# Mutating a nanobody against a DUF2255 family protein

The target is a DUF2255 family protein from unclassified Chloroflexota.

Target sequence, possibly a single domain: MSFPPATLALLDRTAEVDIETRSAKGAAHRVPIWVVVDGEDVFVRTYRGDKSRWYRELRAAPGALVAGSKRIGVRAVPATDRESIRRTSDAYRAKYAKSGSLNSMLRQAVLDTTLRLEPA

Starting nanobody, numbered sequentially along the chain: QLQLVESGGGLVQAGGSLRLSCTASGSNFDMGWFRQGPGKEREFVAYIKWATGYTYYADSVKGRFTISRDNAKNTLYLQMNSLKSEDTAVYYCAAIDKGIGGSIVWGKGTRVTVSS

The two are predicted to dock like this:
């Protein structure tokens, strides 16, 4: 199942996309993250690993991306195969070339946090 | 300063064709077309990525419209075939300077009117 093309284009062009997740007790959490698109696939990564609340919560239950006025339900699938990691790193380089924070998303230590997002 | 200049709009009969152009003053931008019909919000039409040439189309135009780019001329095109009255709108070119500190630059728009 893939996202609608209009959704893929929106995510691709949005500099910082909010991720909304919930704790086991239902408390909502919403923070900006870097979302990248390659073809029909949507990838995310965290440089903080398990210290990122959104990462832990999204691994445990579906969440939502919020870009502009659009809310997009998502679930996370680990994407730690070599090709998904390469595609994600290349997409970050293309989208965030101007950011001083780009290298934090490309370090070896964080590559295993790569997730593919799917419609939920 | 990036600038976008659209052209090619006009009056056309249903079933007809038009080709829109958008010339950018720079390069290395992802680009797209959006439209705003009477009484409606601006909506996505088509989008093309600079690096890969990968394209995305709204379902309402898929199979009828084709987005393309001439990188040597920094010009974006929208070939519109099999036009319907529902395609009547002001069409806007957009250039996307992605990433942190990036922005979307909009053209002023070109009007397309599809008559029966």
């Amino acid at each position: 199942m893939s996202f609608p093309p209009a959704t893929l284009a929106l995510l691709d062009r949005t500099a910082e996309v909010d991720i909304e997740t919930r704790s086991a007790k239902g408390a909502a959490h919403r923070v900006p993250i870097w979302v990248v698109v390659d073809g029909e696939d949507v990838f995310v990564r965290t440089y903080r690993g398990d210290k990122s609340r959104w990462y832990r919560e999204l691994r445990a239950a579906p969440g939502a991306l919020v870009a502009g006025s659009k809310r997009i339900g998502v679930r996370a699938v680990p994407a730690t195969d070599r090709e998904s990691i390469r595609r994600t790193s290349d997409a970050y380089r293309a989208k965030y070339a101007k950011s001083g924070s780009l290298n934090s998303m490309l370090r070896q230590a964080v590559l295993d946090t790569t997730l593919r997002l799917e419609p939920a | 300063q990036l600038q976008l200049v659209e052209s090619g709009g006009g009056l056309v009969q249903a079933g007809g064709s038009l080709r829109l152009s958008c010339t950018a003053s720079g390069s290395n931008f992802d680009m797209g077309w959006f439209r705003q019909g009477p009484g409606k919000e601006r909506e996505f039409v088509a989008y093309i990525k600079w690096a890969t040439g990968y394209t995305y189309y709204a379902d309402s135009v898929k199979g009828r419209f084709t987005i393309s780019r001439d990188n040597a001329k920094n010009t974006l095109y929208l070939q519109m075939n099999s036009l319907k009255s529902e395609d009547t709108a002001v069409y806007y070119c957009a250039a996307i300077d992605k990433g942190i500190g990036g922005s979307i630059v909009w053209g002023k728009g070109t009007r397309v009117t599809v008559s029966s």

All structures and binding outcomes here are computed predictions rather than measurements.

## Round 1: K49R

K49R leaves the nanobody a much weaker predicted binder than the starting design, which remains the baseline. Arginine keeps lysine's salt bridge to target D12 and its hydrogen bond to the target V37 backbone, but no longer packs against D12. The pose shifts, separating binder Y47 from target A9 and binder Y56 from target P5. The bulkier guanidinium group may fit poorly.

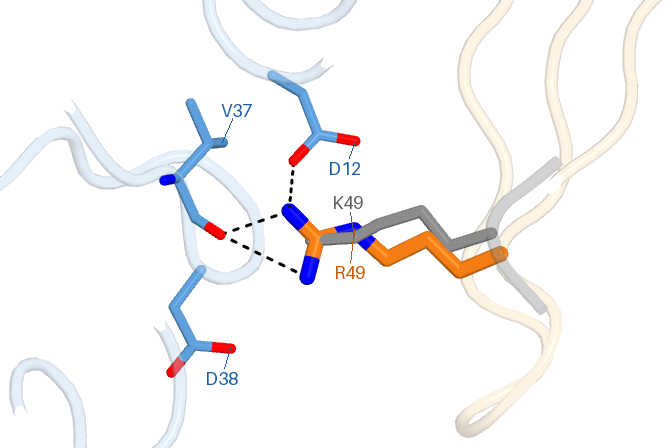
K49R, with the old side chain in gray, the new in orange, and target D12, V37 and D38 in blue. Only one of the repeated predictions is pictured each time, with dashes for its possible hydrogen bonds; the text counts only contacts that most of the models share.

## Round 2: G99S

Built from the baseline, the G99S variant is predicted to be the weaker binder. Glycine grazes target K95 and Y96, whereas serine rests against target K98. This contact does not explain the decline, though the loop may need glycine's flexibility.

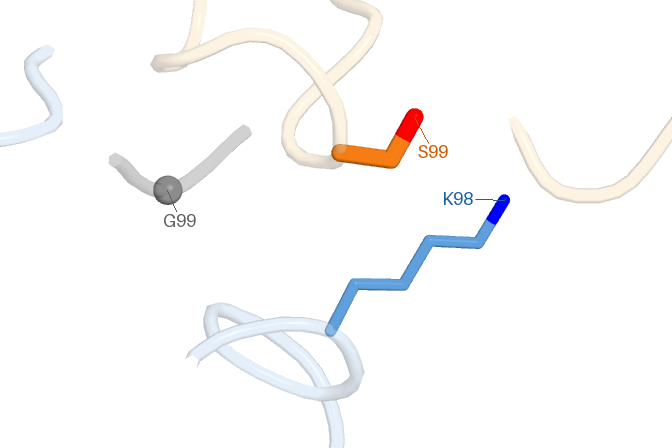
G99S beside target K98, with the old binder laid onto the new pose.

## Round 3: D30Y

For D30Y, the model expects binding to fall sharply. Binder D30 sits near target D12, so the mutation removes a likely repulsion between negative charges. Yet no reliable pose emerges, and crowding by the ring is only a possible cause.

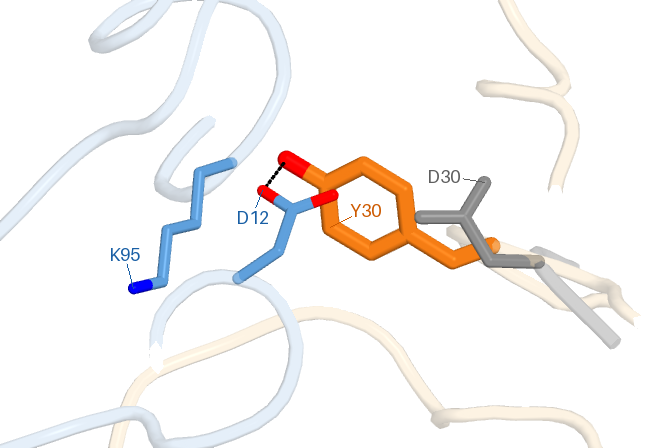
D30Y beside target D12 and K95.

## Round 4: D30K

D30K makes the nanobody a far weaker binder in the prediction. Lysine could in principle pair with target D12, but the complex cannot be placed with confidence. An opposite charge is apparently not enough, perhaps because the side chain is too long.

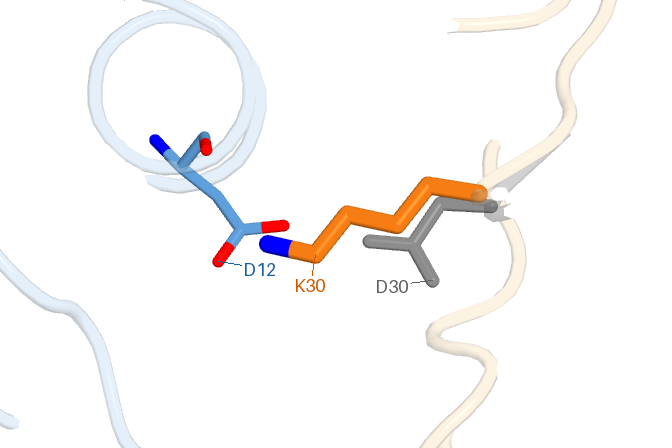
D30K laid onto the earlier design's pose, with target D12.

## Round 5: K98D

The K98D variant is computed to bind much more weakly than the baseline. Binder K98 forms a salt bridge with target D12 and lies against target K95. The variant's pose is uncertain, but aspartate plausibly adds repulsion where binder D30 already faces that acidic residue.

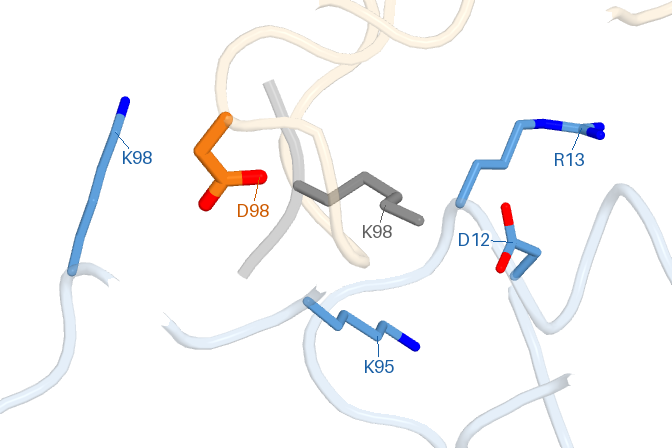
Binder K98D laid onto the earlier design's pose, with target D12, R13, K95 and K98.

## Round 6: W50A

With W50A, binding is expected to rise, and the variant becomes the baseline. Neither tryptophan nor alanine touches the target consistently, but binder K98 gains packing against target R13. The benefit seems indirect, with loss of the large ring perhaps letting nearby residues settle differently.

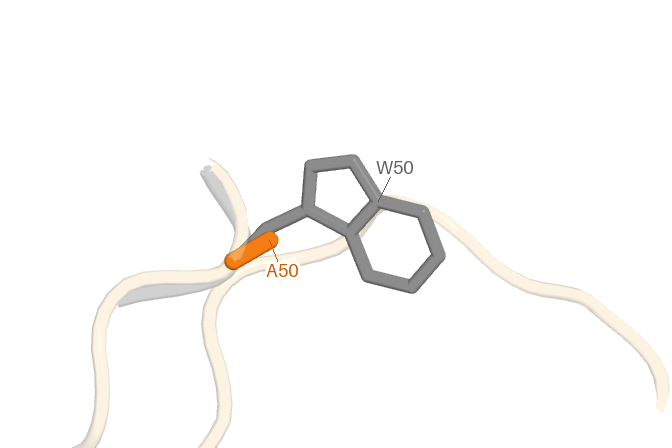
W50A, with no target residue close enough to be drawn.

## Round 7: K98Y

K98Y yields a much weaker predicted binder. Tyrosine leans on target K95 but gives up lysine's packing against target D12 and R13, along with the D12 salt bridge. Binder I100 also parts from target E16. The positive charge probably matters in this baseline, where binder D30 remains near target D12.

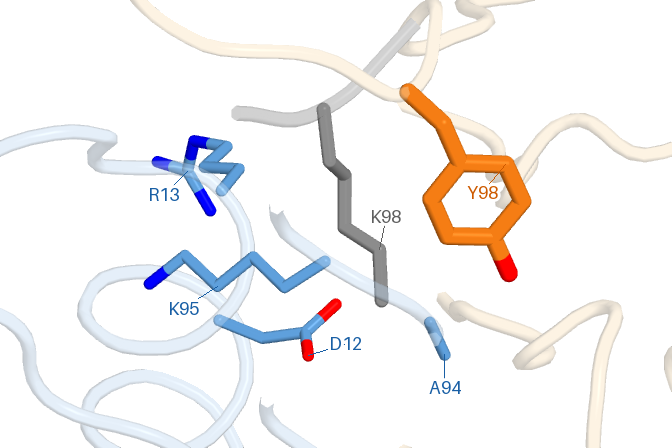
Binder K98Y beside target D12, R13, A94 and K95.

## Round 8: D30N

The D30N variant is modelled as stronger than the baseline and is carried forward. Asparagine replaces the like-charge pairing with a hydrogen bond to target D12, although binder K98 loses its salt bridge and its packing against target D12 and R13. Unlike tyrosine or lysine, asparagine removes the negative charge while preserving size, which may explain the difference.

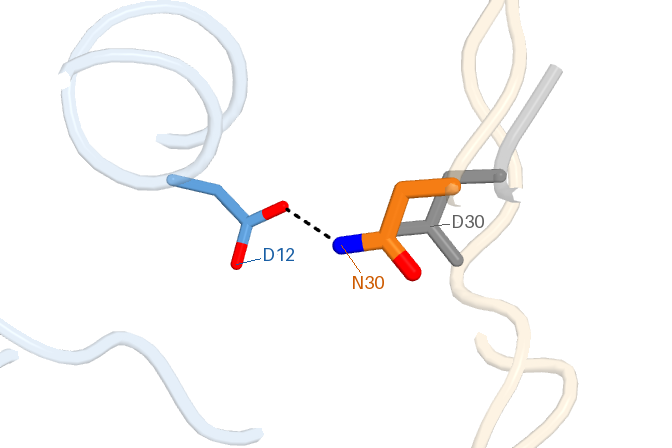
D30N beside target D12.

## Round 9: K49L

For K49L, predicted binding drops steeply. Leucine only brushes target D12, V37 and G39, and can supply neither the D12 salt bridge nor the hydrogen bond to the V37 backbone. Together with K49R, this suggests that the site needs both the charge and the shape of lysine.

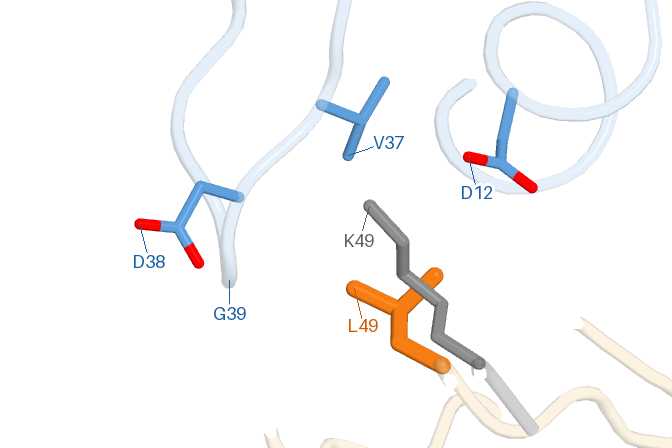
K49L beside target D12, V37, D38 and G39.

## Round 10: G102F

G102F gives a stronger predicted binder and joins the baseline. Where glycine scarcely reaches target A15, phenylalanine packs against target R13, T14, A15 and K95. Binder K98 also gains a hydrogen bond to the target A94 backbone and packing against K95. The ring probably helps by covering exposed surface, including the hydrocarbon stems of the target's arginine and lysine.

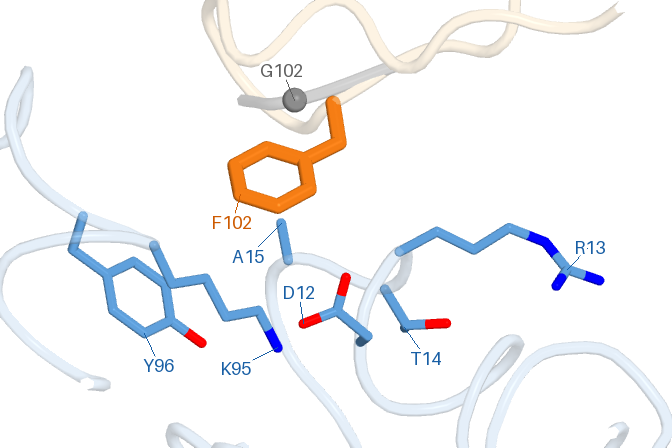
G102F beside target D12, R13, T14, A15, K95 and Y96.

## Round 11: Y47F

Against this baseline, the Y47F variant is predicted to be far weaker. The ring still lies on target A9 and D12, but the hydrogen bond to D12 disappears with the hydroxyl, and binder F44 loses contact with target P5. So large a cost for so small a change points to that bond as important.

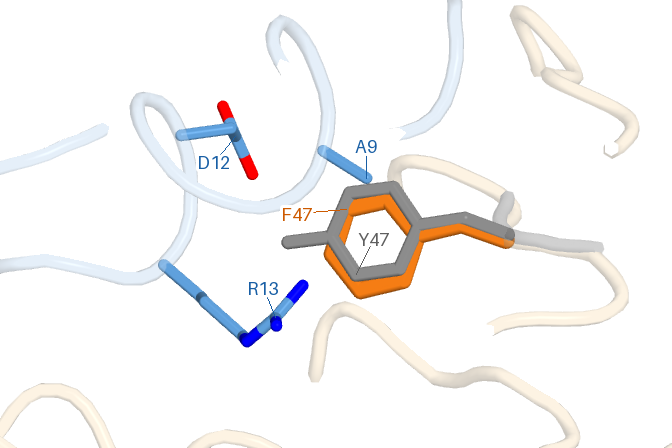
Y47F beside target A9, D12 and R13.

## Round 12: K98R

For K98R, the model expects binding to hold, and the baseline keeps lysine. Arginine retains the hydrogen bond to the target A94 backbone but not the packing against target K95, which appears to contribute little.

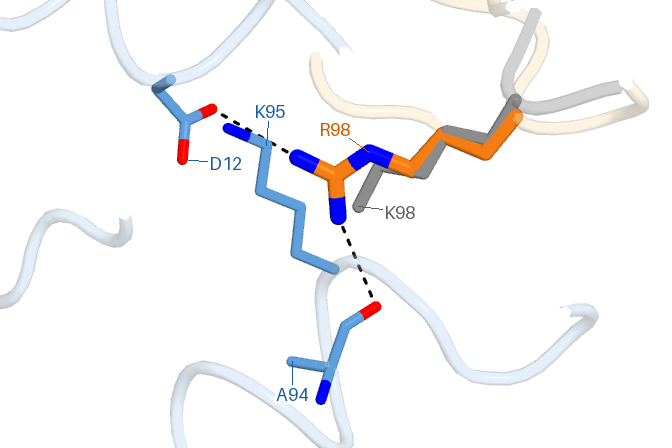
Binder K98R beside target D12, A94 and K95.

## Round 13: G101Q

G101Q leaves predicted binding about equally good and is not retained. Glycine makes marginal contact with target A15, and glutamine finds no lasting partner, so its amide seems to add nothing to the interface.

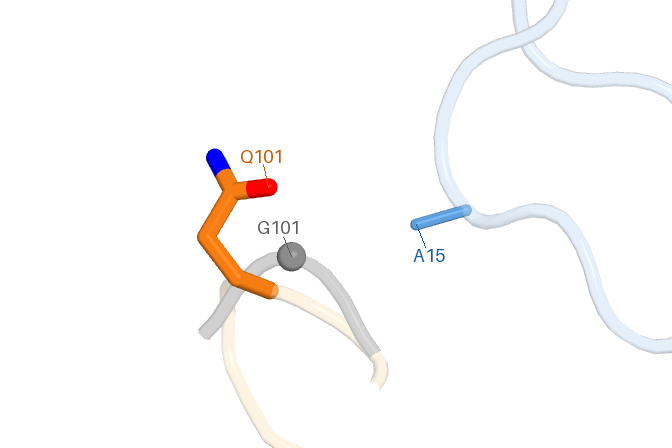
G101Q beside target A15.

## Round 14: K49R

Rebuilt from the current baseline, the K49R variant is again a much weaker predicted binder. This time arginine preserves the packing and salt bridge with target D12, as well as the hydrogen bond to the target V37 backbone. Binder Y56, however, stops packing against target G39. These contacts hardly explain so large a loss, although both arginine variants disturb Y56.

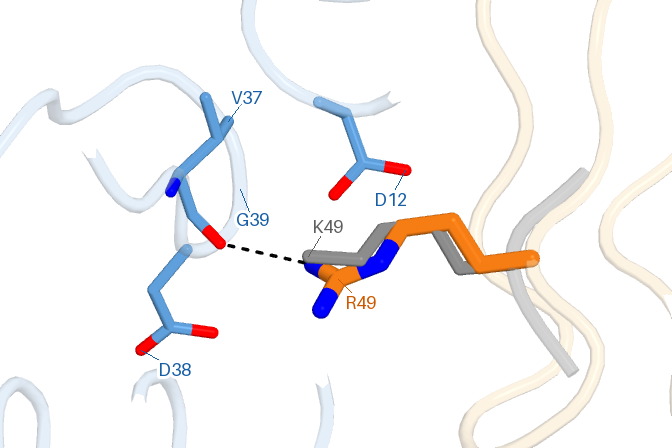
K49R beside target D12, V37, D38 and G39.

## Round 15: F102A

With F102A, binding is expected to fall. Alanine merely skims target A15, giving up the ring's packing across target R13, T14, A15 and K95, and binder K98 loses its hold on target A94 and K95. A new hydrogen bond between the backbones of binder G99 and target K95 apparently fails to compensate.

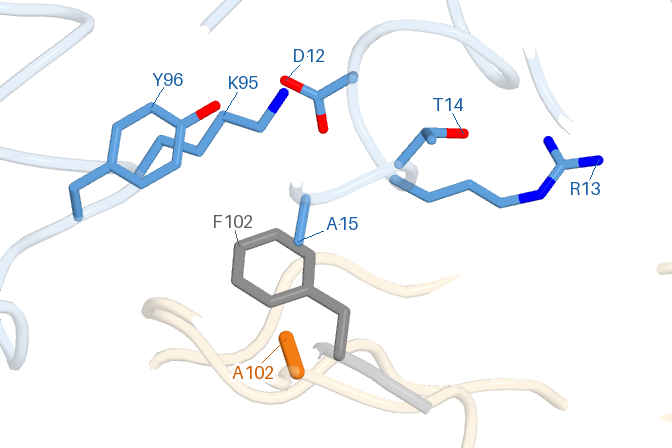
F102A beside target D12, R13, T14, A15, K95 and Y96.

## Round 16: A51R

A51R produces a binder of similar predicted strength, so the baseline stands. Alanine lies at the fringe of target A94, and arginine only grazes target D90, A91 and A94. No salt bridge forms with D90, consistent with a peripheral position.

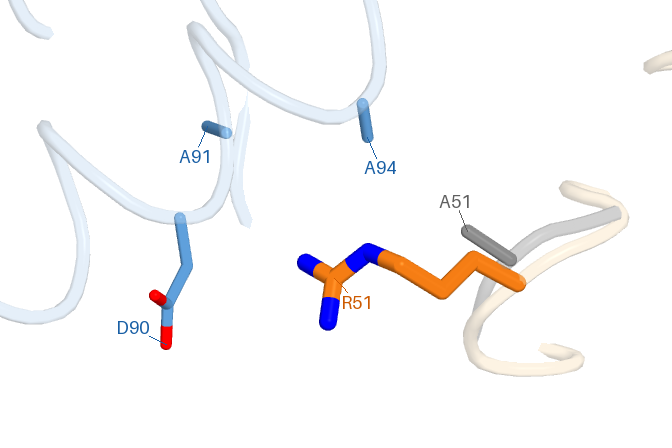
A51R beside target D90, A91 and A94.

## Round 17: K98L

The K98L variant is modelled as neither stronger nor weaker than the baseline and is not kept. Leucine loses the hydrogen bond to target A94 and only lightly touches target A94, K95 and K98, while binder F102 gains packing against target Y96. The contrast with K98D and K98Y may reflect the changed baseline, which has no salt bridge at this position to lose.

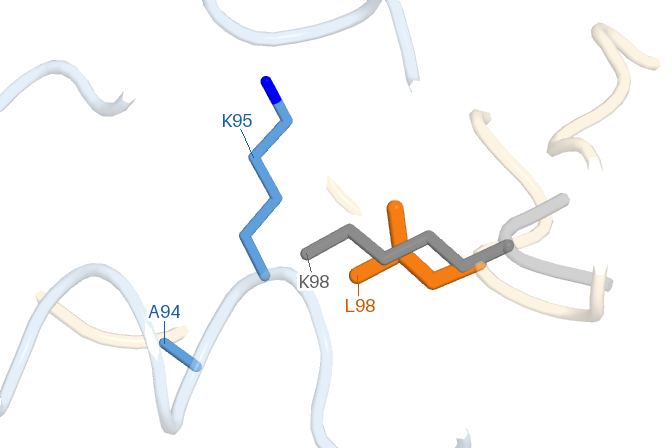
Binder K98L beside target A94 and K95.

## Round 18: Y47R

For Y47R, the model expects a large fall in binding. Tyrosine packs against target A9 and D12 and hydrogen-bonds to D12, whereas the arginine variant has no dependable pose. A flexible, charged chain presumably cannot replace a hydroxyl held in place by a rigid ring.

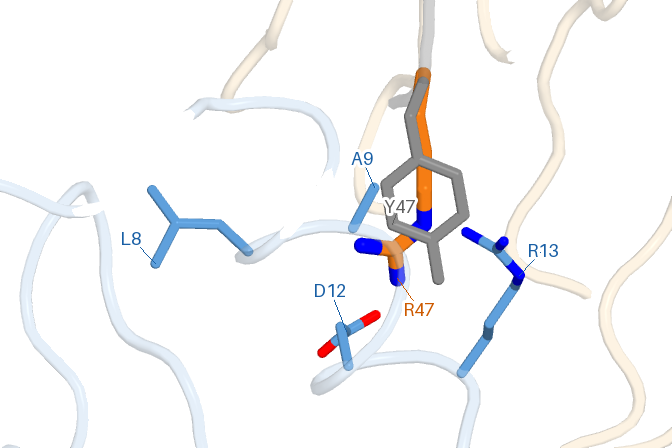
Y47R laid onto the earlier design's pose, with target L8, A9, D12 and R13.

## Round 19: F102W

F102W leaves the nanobody about as good a predicted binder, and phenylalanine stays. Tryptophan likewise covers target R13, T14, A15 and K95, and adds a hydrogen bond to the R13 backbone without evident benefit. The packing shared by the two rings seems to be what counts.

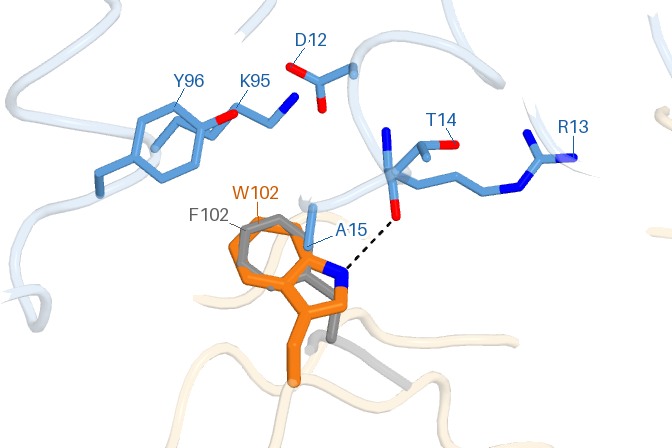
F102W beside target D12, R13, T14, A15, K95 and Y96.

## The final design and what the target favors

The best design carries D30N, W50A and G102F. It has a confidently modelled interface and is predicted to bind far better than the starting nanobody.

Final sequence: QLQLVESGGGLVQAGGSLRLSCTASGSNFNMGWFRQGPGKEREFVAYIKAATGYTYYADSVKGRFTISRDNAKNTLYLQMNSLKSEDTAVYYCAAIDKGIGFSIVWGKGTRVTVSS

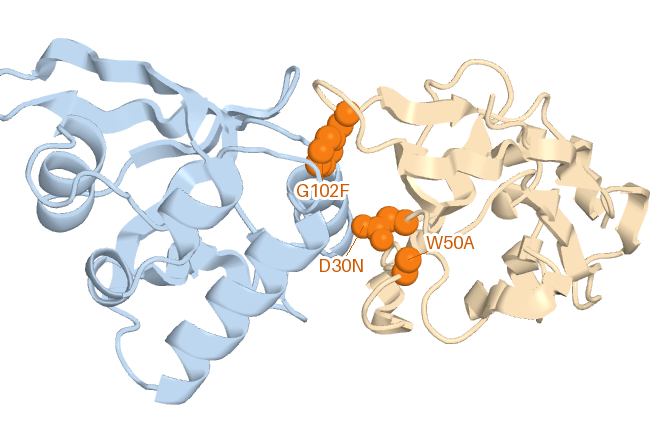
The final complex, with the target in pale blue, the binder in pale orange and side chains that differ from the start as orange spheres.

The predictions favor closely fitted polar partners around target D12: lysine at binder position 49 for a salt bridge, tyrosine at 47 for packing and a hydrogen bond, and a small, neutral asparagine at 30. They also favor an aromatic ring at binder position 102, across target R13, T14, A15 and K95, and alanine over tryptophan at binder position 50.

Binder F34 and I96 meet target R13, binder F44 lies along the target helix at P5, A6 and A9, and binder Y54 and Y56 cover the target loop at G39. These positions are never mutated, so their preferences remain untested.

In the final binder, the predictions tolerate arginine at 51, glutamine at 101, and arginine or leucine at 98. They argue against even conservative changes to K49 or Y47, acidic or large side chains at 30, serine at 99, a small residue at 102, and removing the positive charge at 98 while it pairs with target D12.